Designing a minibinder against a Cyanobium anti-sigma factor antagonist

The target is an anti-sigma factor antagonist from an unclassified Cyanobium, and the sequence used may be one domain of it.

Target sequence: MEDLYVLRPSGFIDAEKGLELRHTIGDLVAARPQDILIDCAGVDFMDSSGFGCLVATLKRVREQGRQLYLCSLSSQLRMVLELTGTDRVFTVFPGYEECLAHLRSARPLTPPPPAR

Starting binder, 94 residues: MPSKKKYIGEYKGEELRADVIDSKDFSLLFFTFGDKSFFVILRKNEPHKAKIAVFDKNSNELLKFEELDKKLTIEELIELLLKFPGLSIKLKEV

Backbone model:
Amino acid sequence: MEDLYVLRPSGFIDAEKGLELRHTIGDLVAARPQDILIDCAGVDFMDSSGFGCLVATLKRVREQGRQLYLCSLSSQLRMVLELTGTDRVFTVFPGYEECLAHLRSARPLTPPPPAR
Amino acid sequence: MPSKKKYIGEYKGEELRADVIDSKDFSLLFFTFGDKSFFVILRKNEPHKAKIAVFDKNSNELLKFEELDKKLTIEELIELLLKFPGLSIKLKEV
Repeated sequence: MEDLYVLRPSGFIDAEKGLELRHTIGDLVAARPQDILIDCAGVDFMDSSGFGCLVATLKRVREQGRQLYLCSLSSQLRMVLELTGTDRVFTVFPGYEECLAHLRSARPLTPPPPAR
Repeated sequence: MPSKKKYIGEYKGEELRADVIDSKDFSLLFFTFGDKSFFVILRKNEPHKAKIAVFDKNSNELLKFEELDKKLTIEELIELLLKFPGLSIKLKEV
């Protein structure tokens, strides 16, 4: 969990918002050993420029040896990923909690502290 | 990096702008007209298949999905989708 930085963009992701997201994530992975989760629960729509920025962001994160995860995709964005074939390239979860559950099982963690 | 190309033309007295994101594995065409958003996807490993998704611009609901099993240029796809007679659009790269 401390190895994951979460970003929650919202609204219509156009070229400006996509570029802002790309720059923010680029700076984070250059400076920190964290993986990145983009929680898209507030994203209504992403145009081609926004999507292009998202693809470029994935490449940048992977070049730094980190992982990029997506969750809570709108039906529009999910369709774009499927149709472009990038659903095989992006790691996507239904929601935030599903992403956390996957990271716990896929990356062995220190045993949790005693219940409550 | 994905590259960008722009198409500019006219349909029914309105200016049409279309953006193309081109990458190693796909090309993605996006444009809006009226109350609709159009996404056209060409996978580079399936160059003869165009995948077309049409969304309501206000609600973002999927209105229509089609696959065309025909190799078409970006200009031909725009013309077909809008029934635009012959292209007078110059391709611009960003």

The site spans a loop containing target F45 and D47, the following helix with S48, F51 and V55, and a helical stretch from Q76 to T86. The binder faces it mainly with beta strands. All structures and outcomes here are a prediction model's view, not laboratory measurements. Each step edits the best design so far and is compared with it.

1. L29M, in strand 3, ranks far better and is carried forward. The leucine has no steady target contact, and the methionine only grazes target S48. Elsewhere, binder A53, L62 and F65 gain contact with target M79, while binder F55 loses it. The benefit may therefore be indirect, through a shift in how the sheet sits.

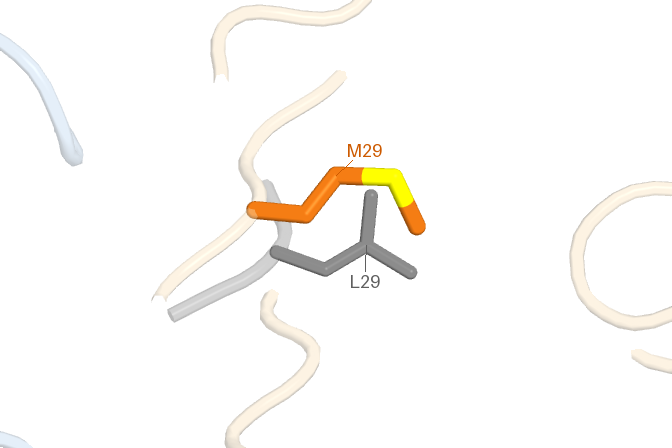
Binder edit L29M, with no target residue near enough to draw; close-ups show old side chains in gray, new ones in orange and target residues in blue. Dashes in these pictures mark polar contacts in a single prediction; the description keeps to bonds found in a majority of the models.

2. With L28F/F30Q/F55L, predicted binding is far weaker. The original side chains cover target F45, D47, S48, F51 and Q76, but the variant cannot be placed reliably. Two aromatic rings are removed and another is added at once, so no single edit can be blamed.

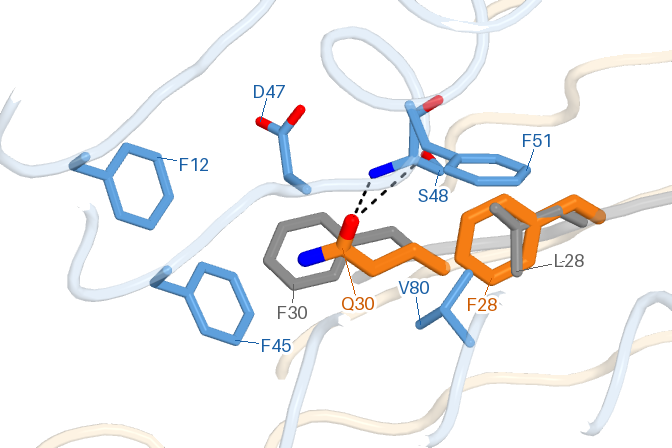
F30Q and L28F with target F12, F45, D47, S48, F51 and V80.

3. P2M/L28V/F55W ranks better and becomes the best design so far. In its loop, binder M2 adds target G52 to the proline's contacts with V55 and A56. Binder V28 keeps target S48 and F51. In strand 5, W55 keeps target F45 and Q76 and reaches M79, which binder A53 releases. Broader nonpolar coverage plausibly helps, though the edits' shares are unknown.

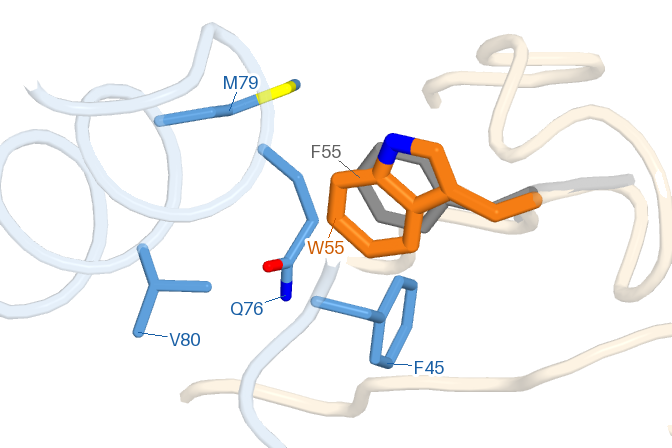
F55W with target F45, Q76, M79 and V80.

4. R43K, in strand 4, sends computed binding sharply down. The arginine hydrogen-bonds to the backbone of target E82 and L83, despite the like charge of target R88 nearby. With lysine, the pose is uncertain. Charge is conserved, so arginine's reach and branched hydrogen-bonding group are probably what matter.

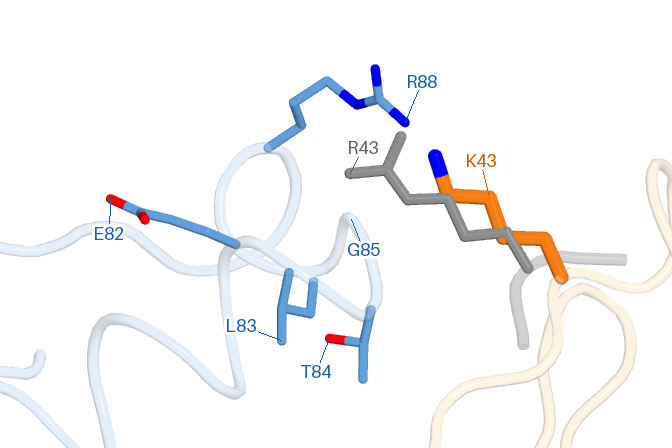
R43K laid onto the earlier pose, with target E82, L83, T84, G85 and R88.

5. F30P ranks far lower. The phenylalanine lies against target F45, D47 and S48, whereas the proline variant has no dependable placement. Proline removes both the ring and a backbone NH, which may disrupt strand 3 itself.

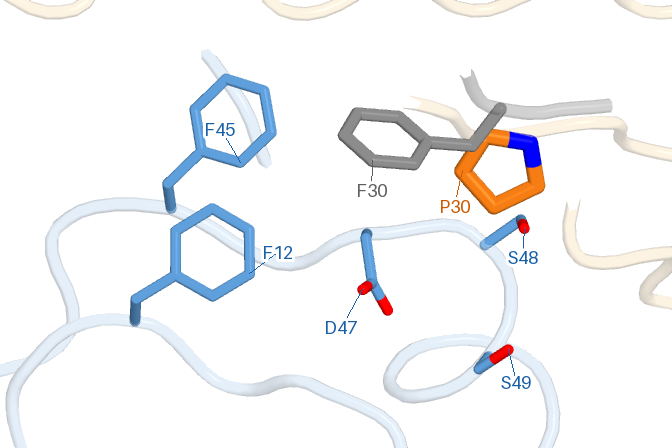
F30P laid onto the earlier pose, with target F12, F45, D47, S48 and S49.

6. Predicted affinity is much lower with F30M. Methionine retains target D47 and S48 but loses F45. Being hydrophobic seems insufficient here: the aromatic contact goes, and no hydrogen bond replaces it.

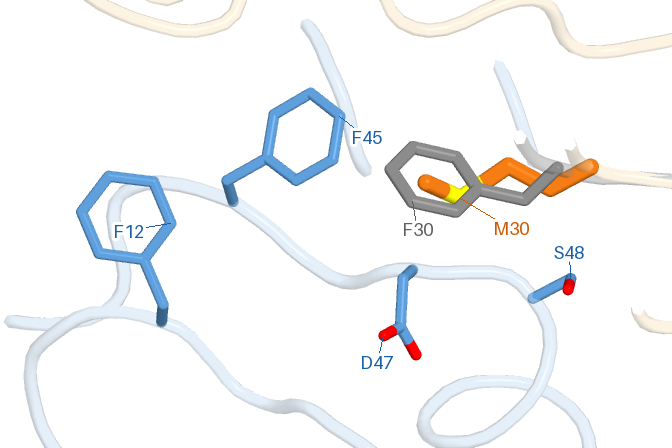
F30M with target F12, F45, D47 and S48.

7. P47E, in a binder loop, ranks far worse. Neither residue steadily touches the target, yet the interface shifts. Among other changes, binder F30 loses target F45 and gains a backbone hydrogen bond to S48, while binder M2 loses target A56. Proline's rigidity may help hold the binder in shape.

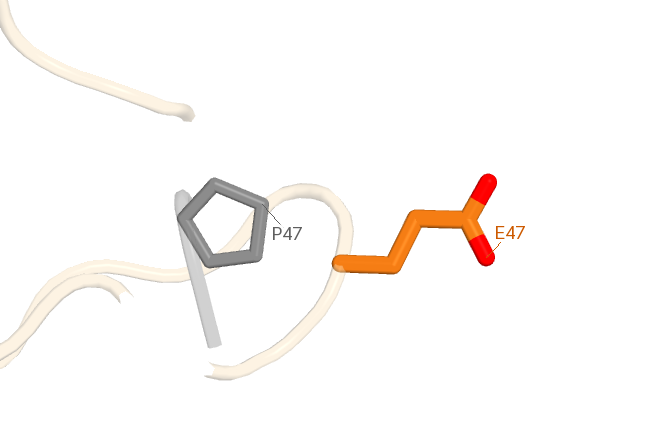
P47E with the old binder laid onto the new pose and no target residue near enough to draw.

8. For K92N, in a loop near the binder's C-terminus, computed binding drops steeply. Neither side chain has a lasting target contact, but binder M2 lets go of target G52, V55 and A56. The contacts do not explain how this edit causes that loss.

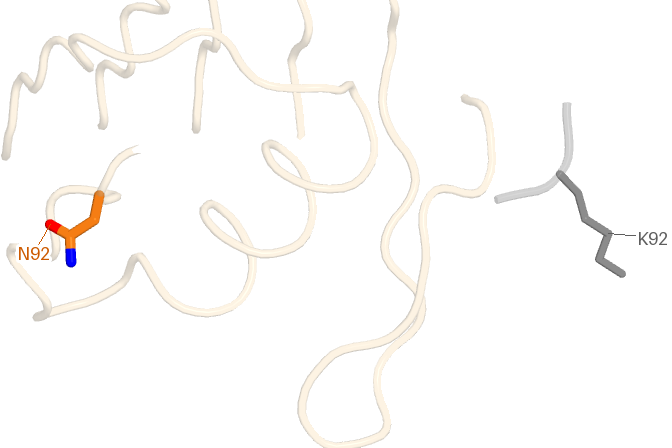
K92N with the old binder laid onto the new pose and no target residue near enough to draw.

9. K4L/F30N/G86E ranks lower. In strand 1, L4 removes a like charge near target R22 and brushes S49. Binder N30 loses target F45, keeps D47 and S48, and hydrogen-bonds to the S48 backbone. Loop position 86 stays off the interface. Binder D19 and N60 gain hydrogen bonds to target S49 and D44 respectively, but these apparently fail to cover the combined cost.

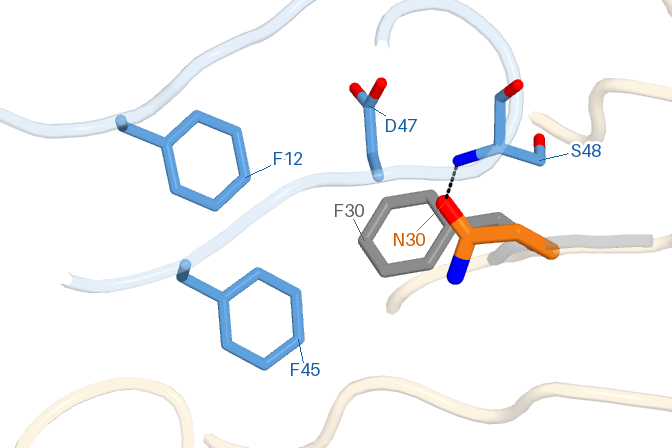
F30N with target F12, F45, D47 and S48.

10. G86E alone makes predicted binding far weaker. The position still makes no steady contact, while binder M2 loses its helix contacts and D19 again bonds to target S49. Glycine may permit a loop shape that glutamate resists. The milder loss in step 9 suggests that the other edits there partly compensate.

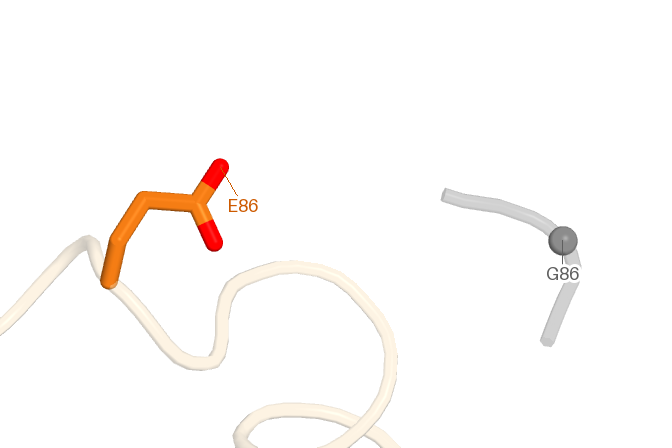
G86E with the old binder laid onto the new pose and no target residue near enough to draw.

11. D19S, in strand 2, ranks worse. Serine keeps the backbone hydrogen bond to target S48 and removes a like charge beside target D47, which ought to be favorable. Binder N60 also gains a bond to the backbone of target D44. However, binder M2 loses its helix contacts, which may outweigh both.

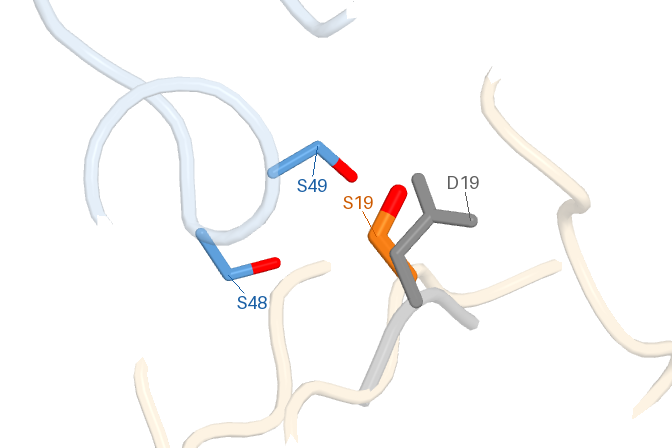
D19S with target S48 and S49.

12. Computed binding falls a long way with F26W, in strand 3. Phenylalanine touches target F51, V55, T84 and T86. Tryptophan keeps the threonines and hydrogen-bonds to the T84 backbone but loses F51 and V55, while binder I21 loses target G52. The larger ring seems to fit poorly between the helices.

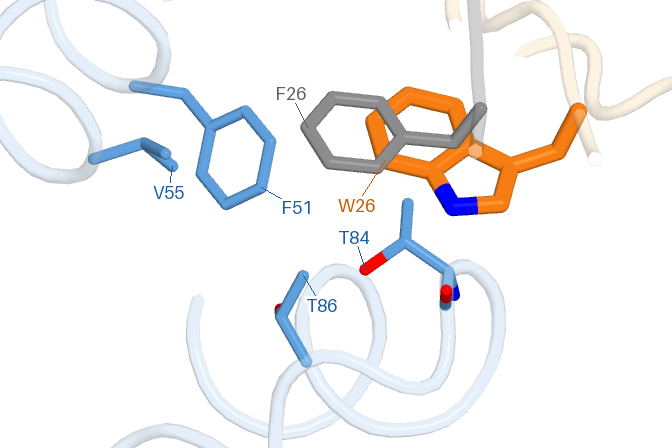
F26W with target F51, V55, T84 and T86.

13. I21V, in strand 2, leaves predicted affinity about the same and is not kept. Valine holds target S48 and G52 but drops S49, and binder F30 picks up target F12. A slightly smaller branched side chain appears adequate.

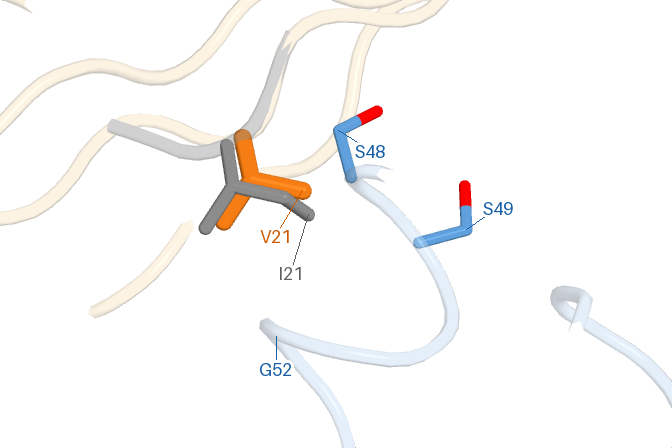
I21V with target S48, S49 and G52.

14. K51A, in strand 5, ranks lower. Alanine still touches target L83, though it offers less surface than lysine's long chain. Binder M2 also leaves the helix, as binder M1 meets target V55 and binder S3 bonds to target S49. Either change could contribute.

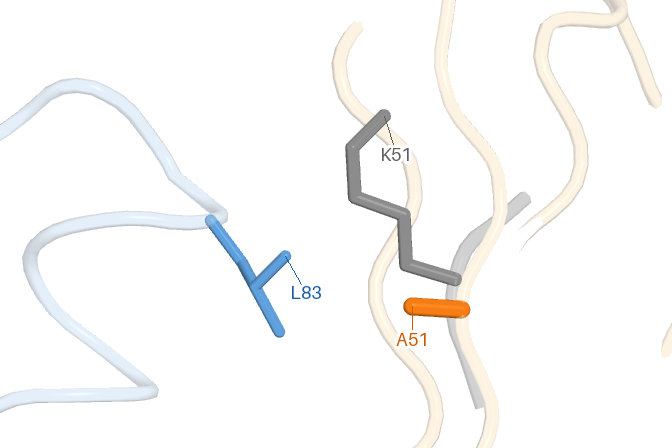
K51A with target L83.

15. F30S ranks about level, and phenylalanine stays. Serine gives up target F45 and D47 but hydrogen-bonds to both the backbone and side chain of S48. Binder D19 and N60 add bonds to target S49 and D44 respectively. These polar contacts may repay the lost ring, something methionine cannot offer.

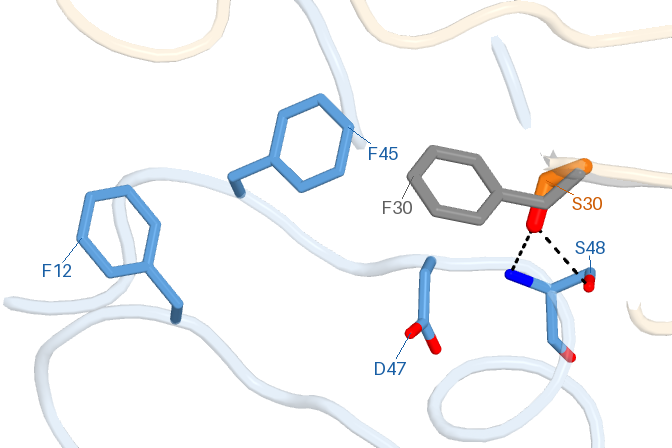
F30S with target F12, F45, D47 and S48.

16. With R43Q/L62R/F65M, predicted affinity is far lower and the binder's position is unresolved. The edits replace the arginine that bonds to the target backbone, put a charge in the loop touching target M79, and remove strand 6's ring from target M79 and L83. Step 4 makes R43Q a suspect without isolating it.

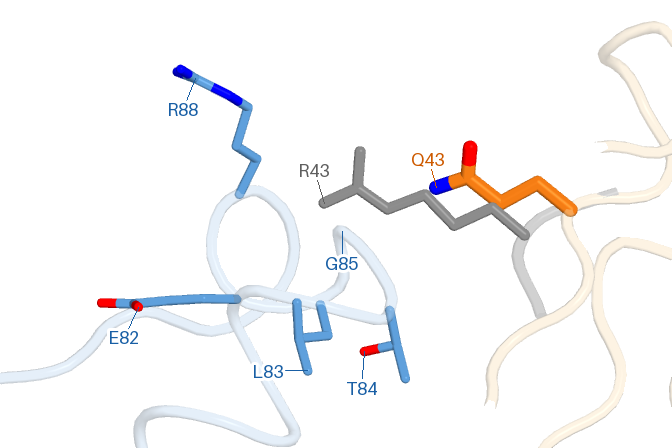
R43Q with target E82, L83, T84, G85 and R88.

17. F26Q/S37P/L62F ranks much worse, with no trustworthy pose. Glutamine replaces the ring between the target's helices, proline enters strand 4 where serine touches target F45, and phenylalanine adds bulk where leucine meets target M79. Any of these could be responsible.

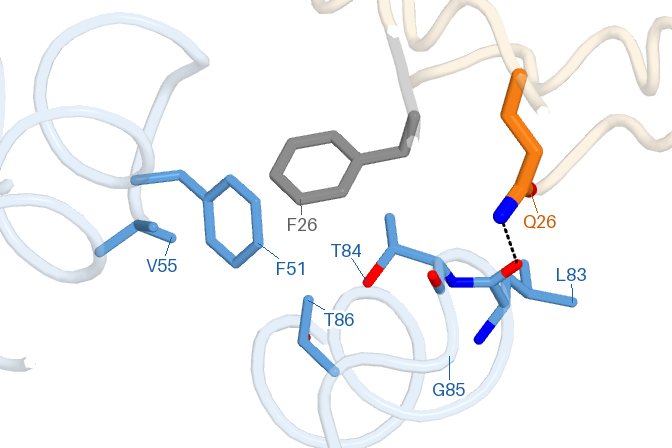
F26Q with target F51, V55, L83, T84, G85 and T86.

18. I41Q, in strand 4, lowers computed binding greatly. Isoleucine rests against target L83 and T84, and the model cannot settle on a placement for the variant. A polar amide probably suits this largely nonpolar spot poorly.

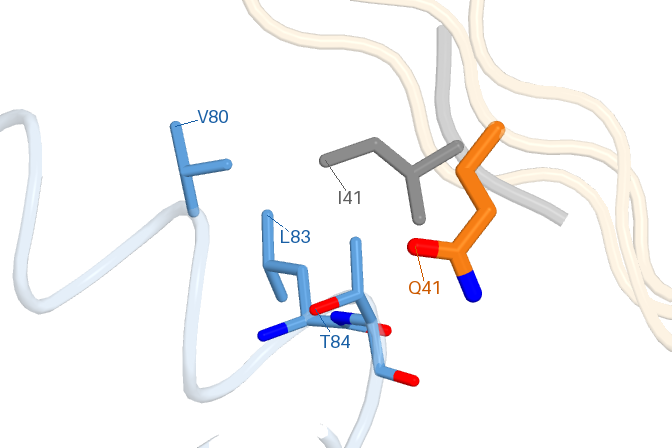
I41Q laid onto the earlier pose, with target V80, L83 and T84.

19. Predicted binding is much weaker for F39M, also in strand 4. Phenylalanine spans target F45, D47, S48 and V80, while methionine keeps only V80 and adds Q76. Binder V28 loses target S48 too. New contacts from binder D19 and F30 evidently do not make up for the broad ring.

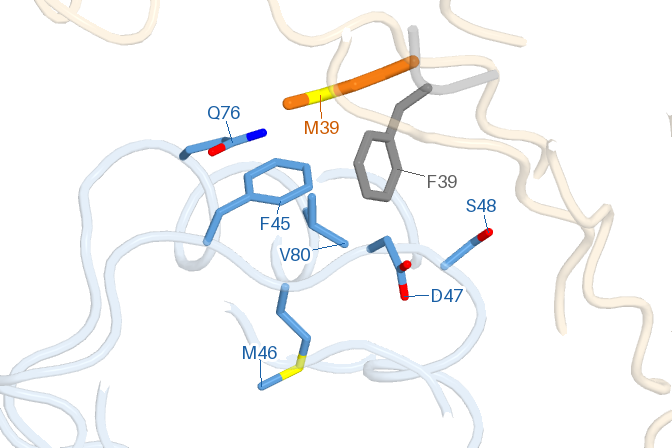
F39M with target F45, M46, D47, S48, Q76 and V80.

The overall best is the design from step 3, carrying P2M/L28V/L29M/F55W. It ranks far better than the start, and its interface is predicted with confidence.

Final binder: MMSKKKYIGEYKGEELRADVIDSKDFSVMFFTFGDKSFFVILRKNEPHKAKIAVWDKNSNELLKFEELDKKLTIEELIELLLKFPGLSIKLKEV

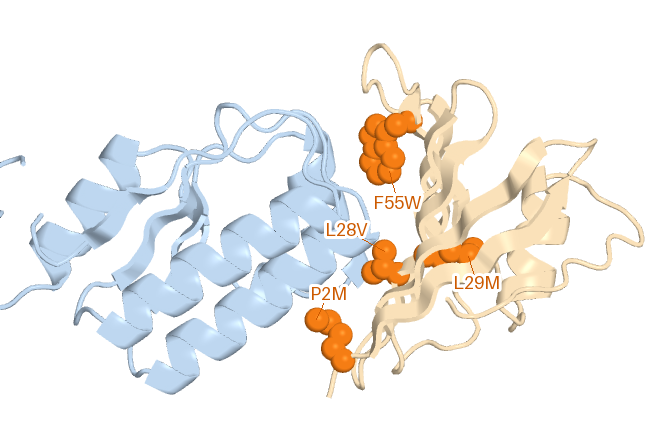
The final complex, with the target in pale blue, the binder in pale orange and side chains that differ from the start as orange spheres.

The predictions favor a mostly hydrophobic binder face across the target's loop and helices. They prefer phenylalanine at binder 39, against target F45 and V80, and at binder 26, between target F51 and T84. Binder 30 does best with phenylalanine against target F45 or serine bonding to S48. Branched nonpolar side chains suit binder 41, at target L83 and T84, and binder 21, at target S48 and G52. Arginine is favored at binder 43 for the backbone of target E82 and L83, and lysine over alanine at binder 51.

Methionine at binder 29 brings the largest predicted gain, apparently indirectly. Binder M2, V28 and W55 are supported only as a group, while W55, L62 and F65 together cover target M79.

The predictions argue against methionine at binder 30 or 39, proline at 30, tryptophan at 26, glutamine at 41 and lysine at 43. They also favor keeping binder D19 despite its neighboring like charge, and P47, G86 and K92 despite their lack of steady target contact.